Student: How can a small protein grip a site that combines a greasy helix face, an exposed strand edge and positively charged side chains?

Tutor: It has to cover the nonpolar surface while giving the polar groups partners to replace water. That is the problem here on Transport inhibitor response 1, a plant auxin receptor. All the structures and binding effects we discuss come from prediction, not from laboratory measurement.

Student: The target sequence is: MDEAFGAVVKTCHKLQRLAVSGLLTDQTFEYIGKYAKNLETLSVAFAGSSDLGMQAVMEGCPKLRKLEIRDSPFGNAALLSGLKKYESMRSLWMSACNVTMNGCRLLAEYMPRLNVEVMKDEGSADDADKLYVYRSVAGPRKDAPPFVLTL

The starting binder, a 66-residue minibinder, is: SDMTWAEAIRAILRGYKASGMPLILEIEDDDIDNPAFAAVRNDPEIKRLVAEQRRDGNIESFIVRN

Here is the predicted structure of the unmutated complex.
């Protein structure tokens, strides 16, 4: 499937939004990072093969404003690889990925101007079930559910 | 190999159907003059594959537009 998705990103000269699920390796994310220079929104599910995929997008997409990732193998190395990128992004959402509470706490520590919200699974010692990261000078949002931990 | 965009979209549709994986494919581009989008919109095989796979419940989202 990566060759077909490569054809898509090479053909779409002003691609602004891409949402994809499954059947993708890090190769597709490398194509996105190389060619999708106007990409503002990326949503992926069940995709990628390592932290390198997320890193390629974080490094290669200068206009990326919103990133949503679920059910994918991206973890702490990917999360922490783009610290400066988070200053320009509107938000990051990750769920059911390989990030841990320690990785999320390190992000919040390294970037104290970010709002880092997590929901951990009580049955899992270290997993962050859902992660929401956003930038706001007004501080944490006021509509967060009570079970959300703000780091 | 130089896969055309219509060939790429057809390959994506067939591959997701064969795998049984629910399809999410949303492509929004700001180049209204790109002829590749008309080729996809007017492709009768793409229309057939989308209609079949929506009926079978295999498509969560399919949006291809400029």
């Amino acid at each position: 499937m990566d060759e077909a998705f490569g054809a898509v990103v090479k053909t779409c000269h002003k691609l602004q939004r891409l949402a994809v699920s499954g059947l993708l390796t890090d190769q597709t994310f490398e194509y996105i990072g190389k060619y999708a220079k106007n990409l503002e929104t990326l949503s992926v599910a069940f995709a990628g093969s390592s932290d390198l995929g997320m890193q390629a997008v974080m490094e290669g997409c200068p206009k990326l404003r919103k990133l949503e990732i679920r059910d994918s193998p991206f973890g702490n190395a990917a999360l922490l690889s783009g610290l400066k990128k988070y200053e320009s992004m509107r938000s990051l959402w990750m769920s059911a990925c390989n990030v841990t509470m320690n990785g999320c706490r390190l992000l919040a520590e390294y970037m104290p101007r970010l709002n880092v919200e997590v929901m951990k699974d009580e049955g899992s010692a270290d997993d962050a079930d859902k992660l929401y990261v956003y930038r706001s000078v007004a501080g944490p949002r006021k509509d967060a559910p009570p079970f959300v931990l703000t780091l | 190999s130089d896969m055309t965009w219509a060939e790429a979209i057809r390959a994506i549709l067939r591959g997701y159907k064969a795998s049984g994986m629910p399809l999410i494919l949303e492509i929004e581009d700001d180049d209204i003059d790109n002829p590749a989008f008309a080729a996809v919109r007017n492709d009768p095989e793409i229309k057939r594959l989308v209609a079949e796979q929506r009926r079978d419940g295999n498509i969560e989202s399919f949006i291809v537009r400029n």

How do they meet?

Tutor: The binder's first helix lies against the target's helix around Ala4 and Val8, while its first strand pairs with the target's strand from Gln16 to Ser21. Each variant is compared with the reference, meaning the best design so far.

Student: What happens with I9V and I24F? Binder Ile9 grazes target Val8, and Ile24 rests on target Ala19, Val20 and Ser21.

Tutor: Predicted binding is essentially unchanged, so the reference stays. Val9 has no steady contact, and Phe24 keeps the backbone pairing with target Ser21 but misses Val20. A ring seems tolerated at this strand position.

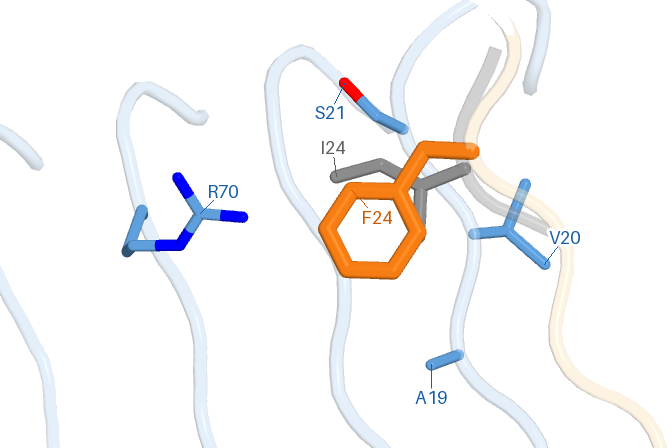
I24F near target Ala19, Val20, Ser21 and Arg70, with the old side chain gray, the new one orange and target residues blue. Each close-up shows one of several predicted models, with close polar atoms joined by dashes; only those that persist from model to model count as bonds in the text.

Student: And I12V with E26K? Binder Ile12 touches target Met1, Ala4 and Phe5, while Glu26 forms a salt bridge with target Arg17.

Tutor: The pair is predicted to diminish binding. Val12 no longer reaches target Ala4, and Lys26 loses the bridge, putting a positive charge near arginine. Either could be responsible.

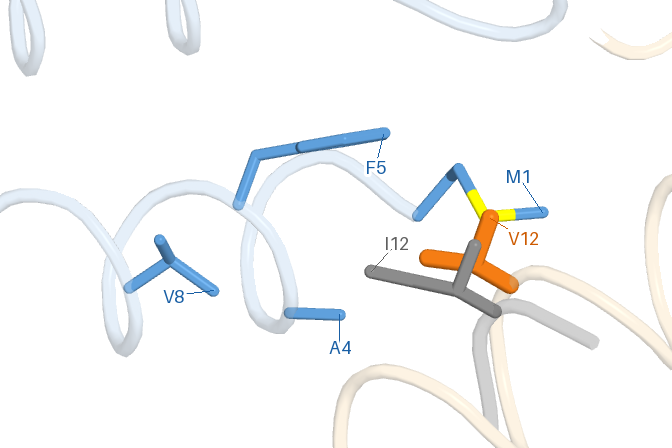
I12V beside target Met1, Ala4, Phe5 and Val8.

Student: How about I24Y and D29S? Binder Ile24 covers target Ala19 through Ser21, and Asp29 lies against target Cys12, Lys14 and Leu15, hydrogen bonding to the backbone of the latter two.

Tutor: This variant is predicted to boost binding and becomes the reference. Tyr24 holds only target Ser21, Ser29 bonds to the target's Lys14 backbone, and binder Asp30 gains a backbone hydrogen bond to target Gln16. Both substituted residues touch less than before, so the contacts don't explain the gain.

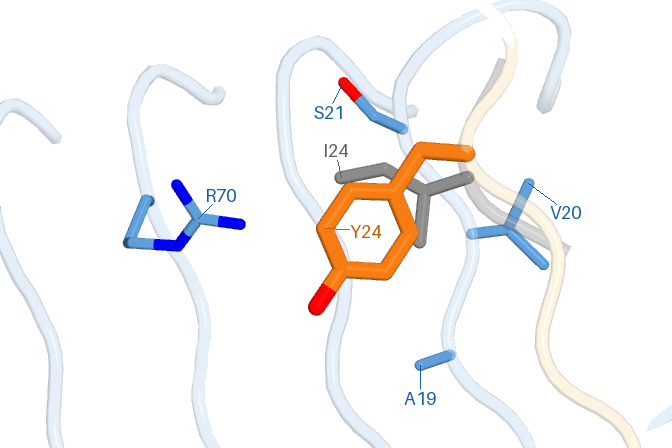
I24Y with target Ala19, Val20, Ser21 and Arg70.

Student: What about S1A and E28L? Binder Ser1 brushes target Glu3, while Glu28 pairs with the target strand and forms a salt bridge to its Arg17.

Tutor: Together they are predicted to diminish binding. Ala1 merely grazes target Lys10. Leu28 keeps the backbone pairing and still leans on the arginine, but cannot offset its charge, which may contribute to the loss.

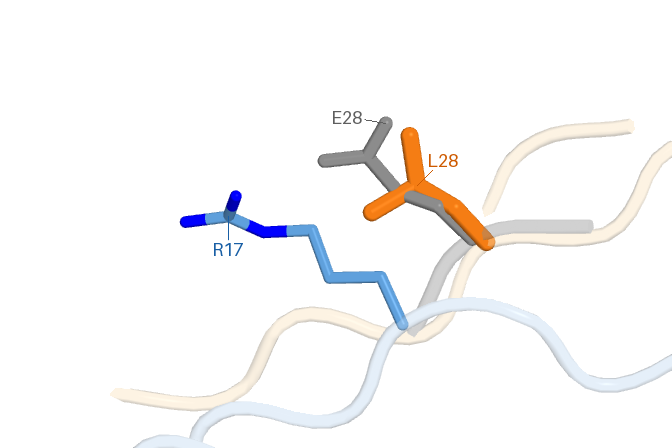
E28L next to target Arg17.

Student: Suppose we combine I12V, E26Q and N34V. Binder Ile12 sits on target Met1, Ala4 and Phe5, Glu26 bridges to target Arg17, and Asn34 barely reaches target Thr11.

Tutor: The prediction is diminished binding. Val12 loses target Met1, Val34 makes no steady contact, and Gln26 keeps the strand pairing without the salt bridge. Even a neutral replacement may be inadequate at 26, though the shorter side chain at 12 again confounds the comparison.

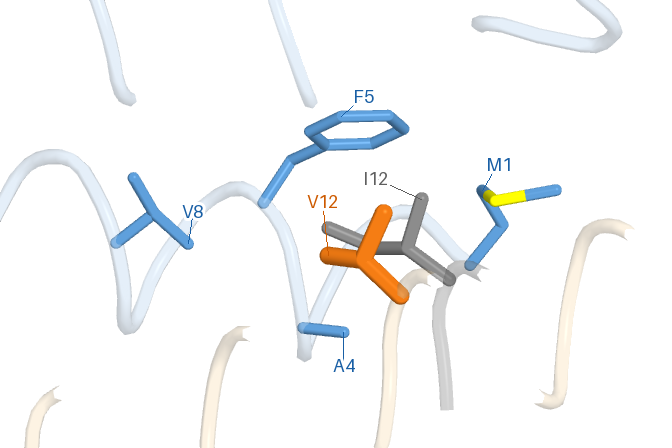
I12V among target Met1, Ala4, Phe5 and Val8.

Student: What do S1A, I12L and Y16I do? Binder Ser1 skims target Glu3, Ile12 occupies that same nonpolar patch, and Tyr16 touches target Leu23 and hydrogen bonds to the target's Ser21 backbone.

Tutor: They are predicted to diminish binding sharply. Ala1 brushes target Lys10 and Leu12 keeps isoleucine's partners, but Ile16 falls out of steady contact. The bridge from binder Glu26 also disappears. Losing tyrosine's reach and hydroxyl is a plausible cause.

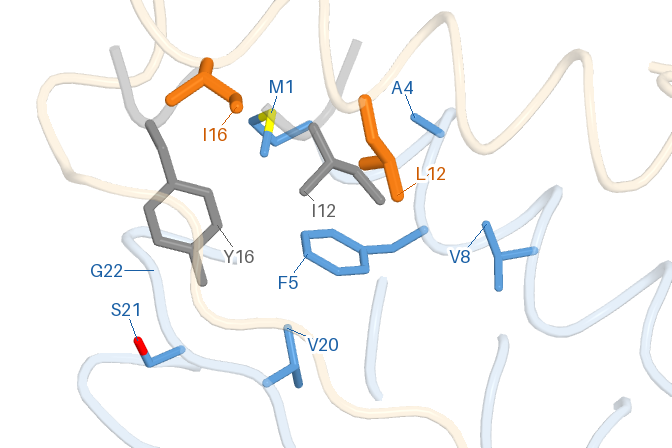
I12L and Y16I near target Met1, Ala4, Phe5, Val8 and Val20 through Gly22.

Student: And Y16V, E26W and S29E? Binder Tyr16 holds target Ser21 and Leu23, Glu26 engages target Arg17 and Ala19, and Ser29 bonds to the target's Lys14 backbone.

Tutor: Predicted binding is greatly diminished. The complex has no reliable modelled arrangement, so new contacts can't be read. Removing the tyrosine and the salt bridge together may simply be too much.

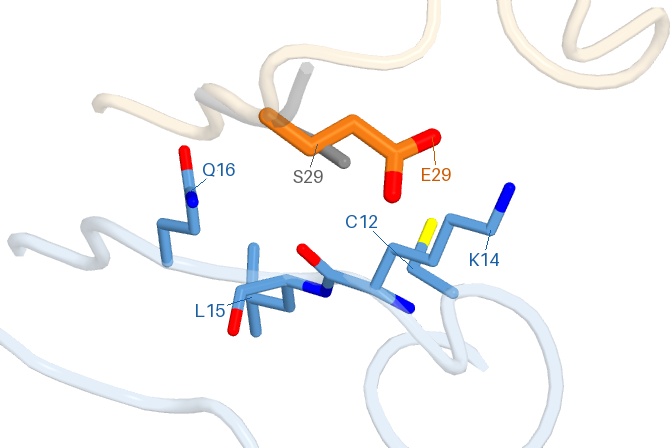
S29E with target Cys12, Lys14, Leu15 and Gln16.

Student: Where do W5L, Y24I and D30N lead? Binder Trp5 touches target Val8 and Cys12 and hydrogen bonds to Thr11. Binder Tyr24 contacts target Ser21, and Asp30 target Gln16.

Tutor: They are predicted to boost binding, and all three carry forward. Leu5 nestles against target Val8, Thr11 and Cys12, the restored Ile24 regains target Ala19 and Val20, and Asn30 pairs backbones with target Lys14. Aliphatic side chains may fit these surfaces more snugly, but no substitution can be credited alone.

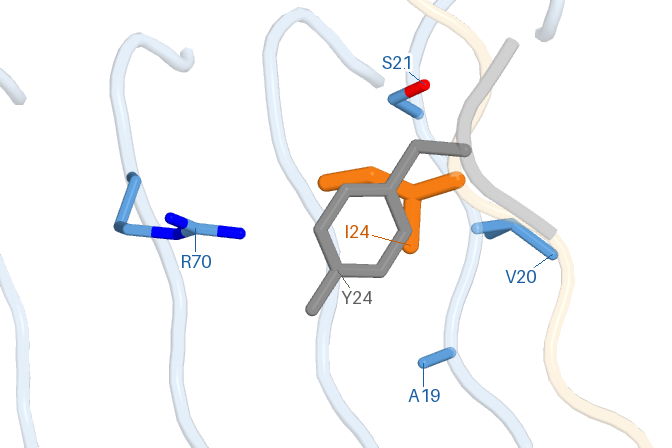
Y24I alongside target Ala19, Val20, Ser21 and Arg70.

Student: Consider Y16K, P22H, I24W and N34P. Binder Tyr16 touches target Ser21 and Leu23, Pro22's backbone bonds to that serine, Ile24 spans target Ala19 through Ser21, and Asn34 bonds to the target's Thr11 backbone.

Tutor: The set is predicted to diminish binding severely. Lys16 hydrogen bonds to target Ser21 but leaves Leu23, His22 shifts to target Phe46, and Pro34 loses contact. Trp24 spreads onto target Ser43, Val44, Ala45 and Arg70. That broader footprint doesn't rescue the variant, perhaps because a hydrogen bond at 16 cannot replace the ring's packing.

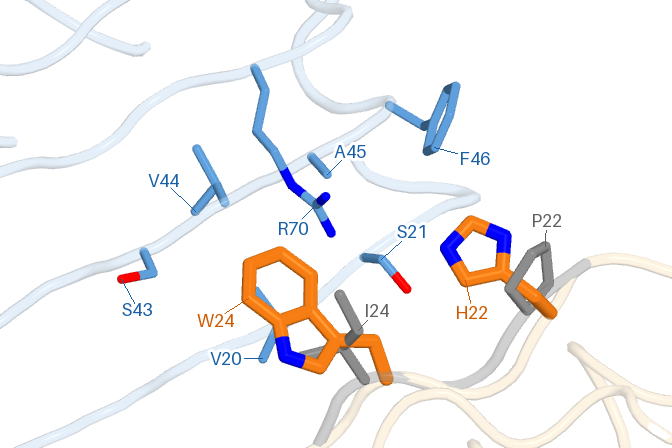
I24W and P22H near target Val20, Ser21, Ser43 through Phe46, and Arg70.

Student: What of S29D and N34D? Binder Ser29 bonds to the backbone of target Lys14 and Leu15, and Asn34 to that of target Thr11.

Tutor: Predicted binding holds level, and neither is adopted. Asp29 keeps those bonds and adds packing on the same residues, while Asp34 only grazes the threonine. A small gain and loss might cancel.

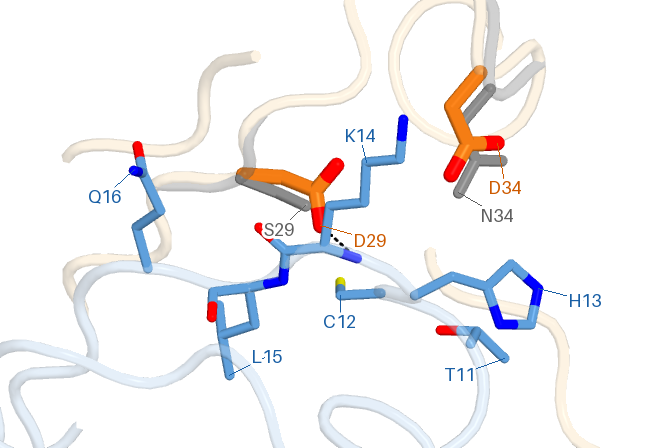
S29D and N34D along target Thr11 through Gln16.

Student: How do A11V, S29D, I32E and Q53M fare? Binder Ala11 just brushes target Met1 and Ala4, Ser29 has those backbone bonds, and Ile32 and Gln53 have no steady target contact.

Tutor: This combination is predicted to boost binding, making it the reference. Val11 settles on target Ala4, and Asp29 adds packing against target Cys12 and Lys14 while keeping the bonds. Glu32 and Met53 remain off the interface. Fuller helix packing could help, though indirect effects are possible too.

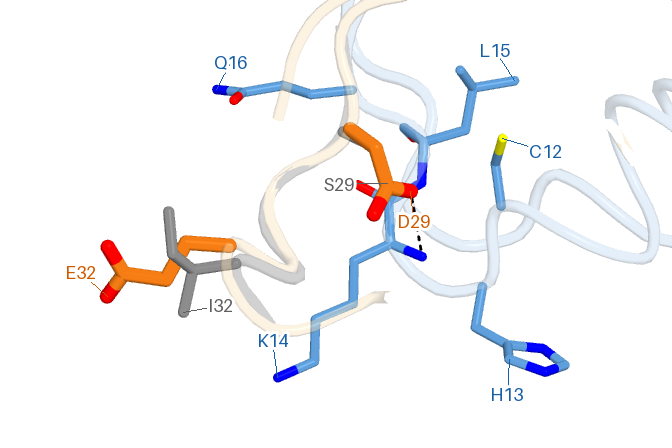
S29D and I32E with target Cys12 through Gln16.

Student: And D2N, M3R, A8M and D31Y? Binder Asp2 has no steady partner, Met3 covers target Glu3, Ala4 and Ala7, Ala8 meets target Ala4, and Asp31 touches target Lys14.

Tutor: Binding is predicted to diminish greatly. Asn2 stays free and Tyr31 still touches the lysine, but Arg3 disengages and Met8 reaches target Ala7 instead of Ala4. Binder Leu5 and Ile12 also lose some packing, suggesting that bulk at 8 may push the helices out of their close fit.

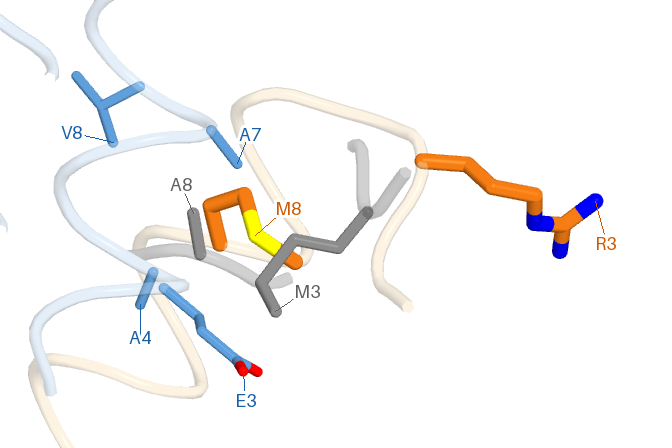
A8M and M3R facing target Glu3, Ala4, Ala7 and Val8.

Student: What happens with M3W, I24L, E28I and N34S? Binder Met3 lies on target Glu3, Ala4 and Ala7, Ile24 on target Ala19 through Ser21, Glu28 bridges to target Arg17, and Asn34 bonds to target Thr11.

Tutor: There is little predicted change, so the reference stands. Trp3 and Leu24 keep the same packing partners, although Leu24 loses the backbone bonds and Ser34 loses contact. Ile28 retains strand pairing without the salt bridge. That bridge therefore looks dispensable in some settings, which tempers our reading of E28L.

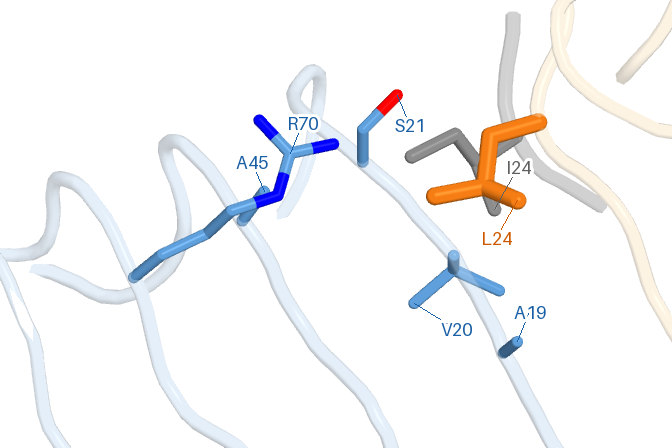
I24L near target Ala19, Val20, Ser21, Ala45 and Arg70.

Student: How about I12R, P22D and L23K? Binder Ile12 contacts target Met1, Ala4 and Phe5, Pro22's backbone bonds to target Ser21, and binder Leu23 skims that serine.

Tutor: They are predicted to diminish binding steeply. Arg12 loses target Met1 and reaches the target's Ser21 backbone, while Asp22 and Lys23 hardly touch the serine. Placing a charge in a nonpolar patch is probably costly despite the new hydrogen bond.

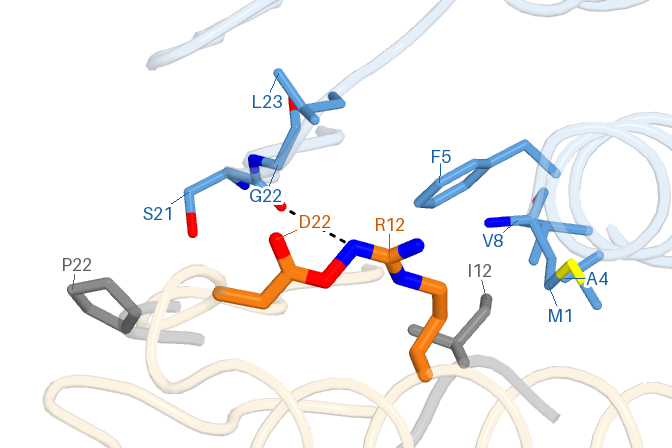
I12R and P22D with target Met1, Ala4, Phe5, Val8 and Ser21 through Leu23.

Student: And D2S with L5E? Binder Asp2 has no steady contact, while Leu5 rests on target Val8, Thr11 and Cys12.

Tutor: Diminished binding is the prediction. Ser2 remains unengaged, and Glu5 loses target Val8 and scarcely meets the other two. A carboxylate likely prefers water to this largely nonpolar surface.

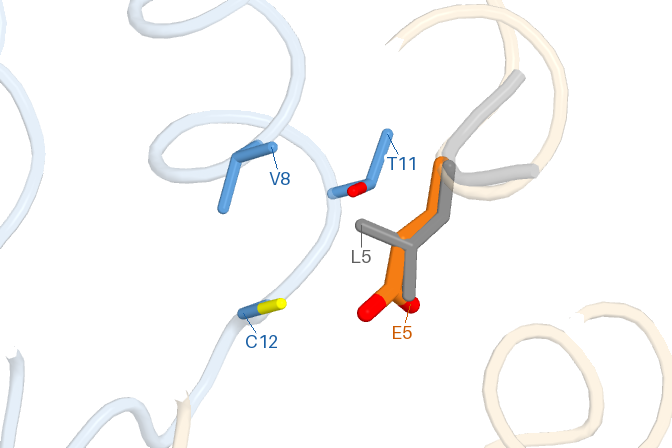
L5E opposite target Val8, Thr11 and Cys12.

Student: What about N30P and M53L? Binder Asn30 pairs backbones with target Lys14, and Met53 has no steady target contact.

Tutor: Predicted binding is about the same, and the reference is kept. Leu53 stays off the interface. Pro30 lacks a backbone NH and loses the bond, but lies against target Lys14 and Gln16, which may compensate.

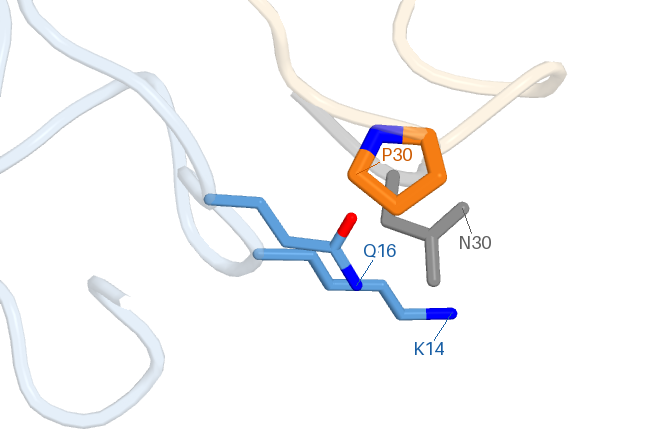
N30P beside target Lys14 and Gln16.

Student: Which design is best overall?

Tutor: The one established by A11V, S29D, I32E and Q53M. It is predicted to bind far better than the start, with a confidently modelled interface. Positions 24 and 29 have reverted, leaving W5L, A11V, D30N, I32E and Q53M as the net substitutions.

Its sequence is: SDMTLAEAIRVILRGYKASGMPLILEIEDNDEDNPAFAAVRNDPEIKRLVAEMRRDGNIESFIVRN

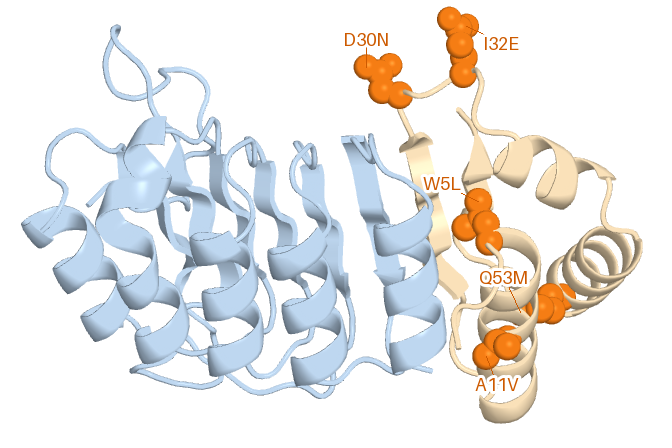
The final complex, with the target pale blue, the binder pale orange and side chains that differ from the start as orange spheres.

Student: So what does this target want from a binder?

Tutor: The predictions favor a close-fitting nonpolar helix face: binder Leu5 against target Val8, Thr11 and Cys12, small Ala8 and Val11 against target Ala4, and Ile12 against target Met1, Ala4 and Phe5. They favor tyrosine at 16, combining packing on target Leu23 with hydrogen bonding to the target backbone around Ser21.

Along the binder's strand, they favor preserved backbone pairing, a hydrophobic residue such as isoleucine at 24, and glutamate facing target Arg17 at 26 and, less clearly, at 28. Aspartate or serine at 29 can bond to the backbone around target Lys14.

Since substitutions come in groups, individual effects remain inferences, but the predictions argue against charge at binder positions 5 and 12, shortening Ile12, bulk at 8, and giving up Tyr16 or Glu26.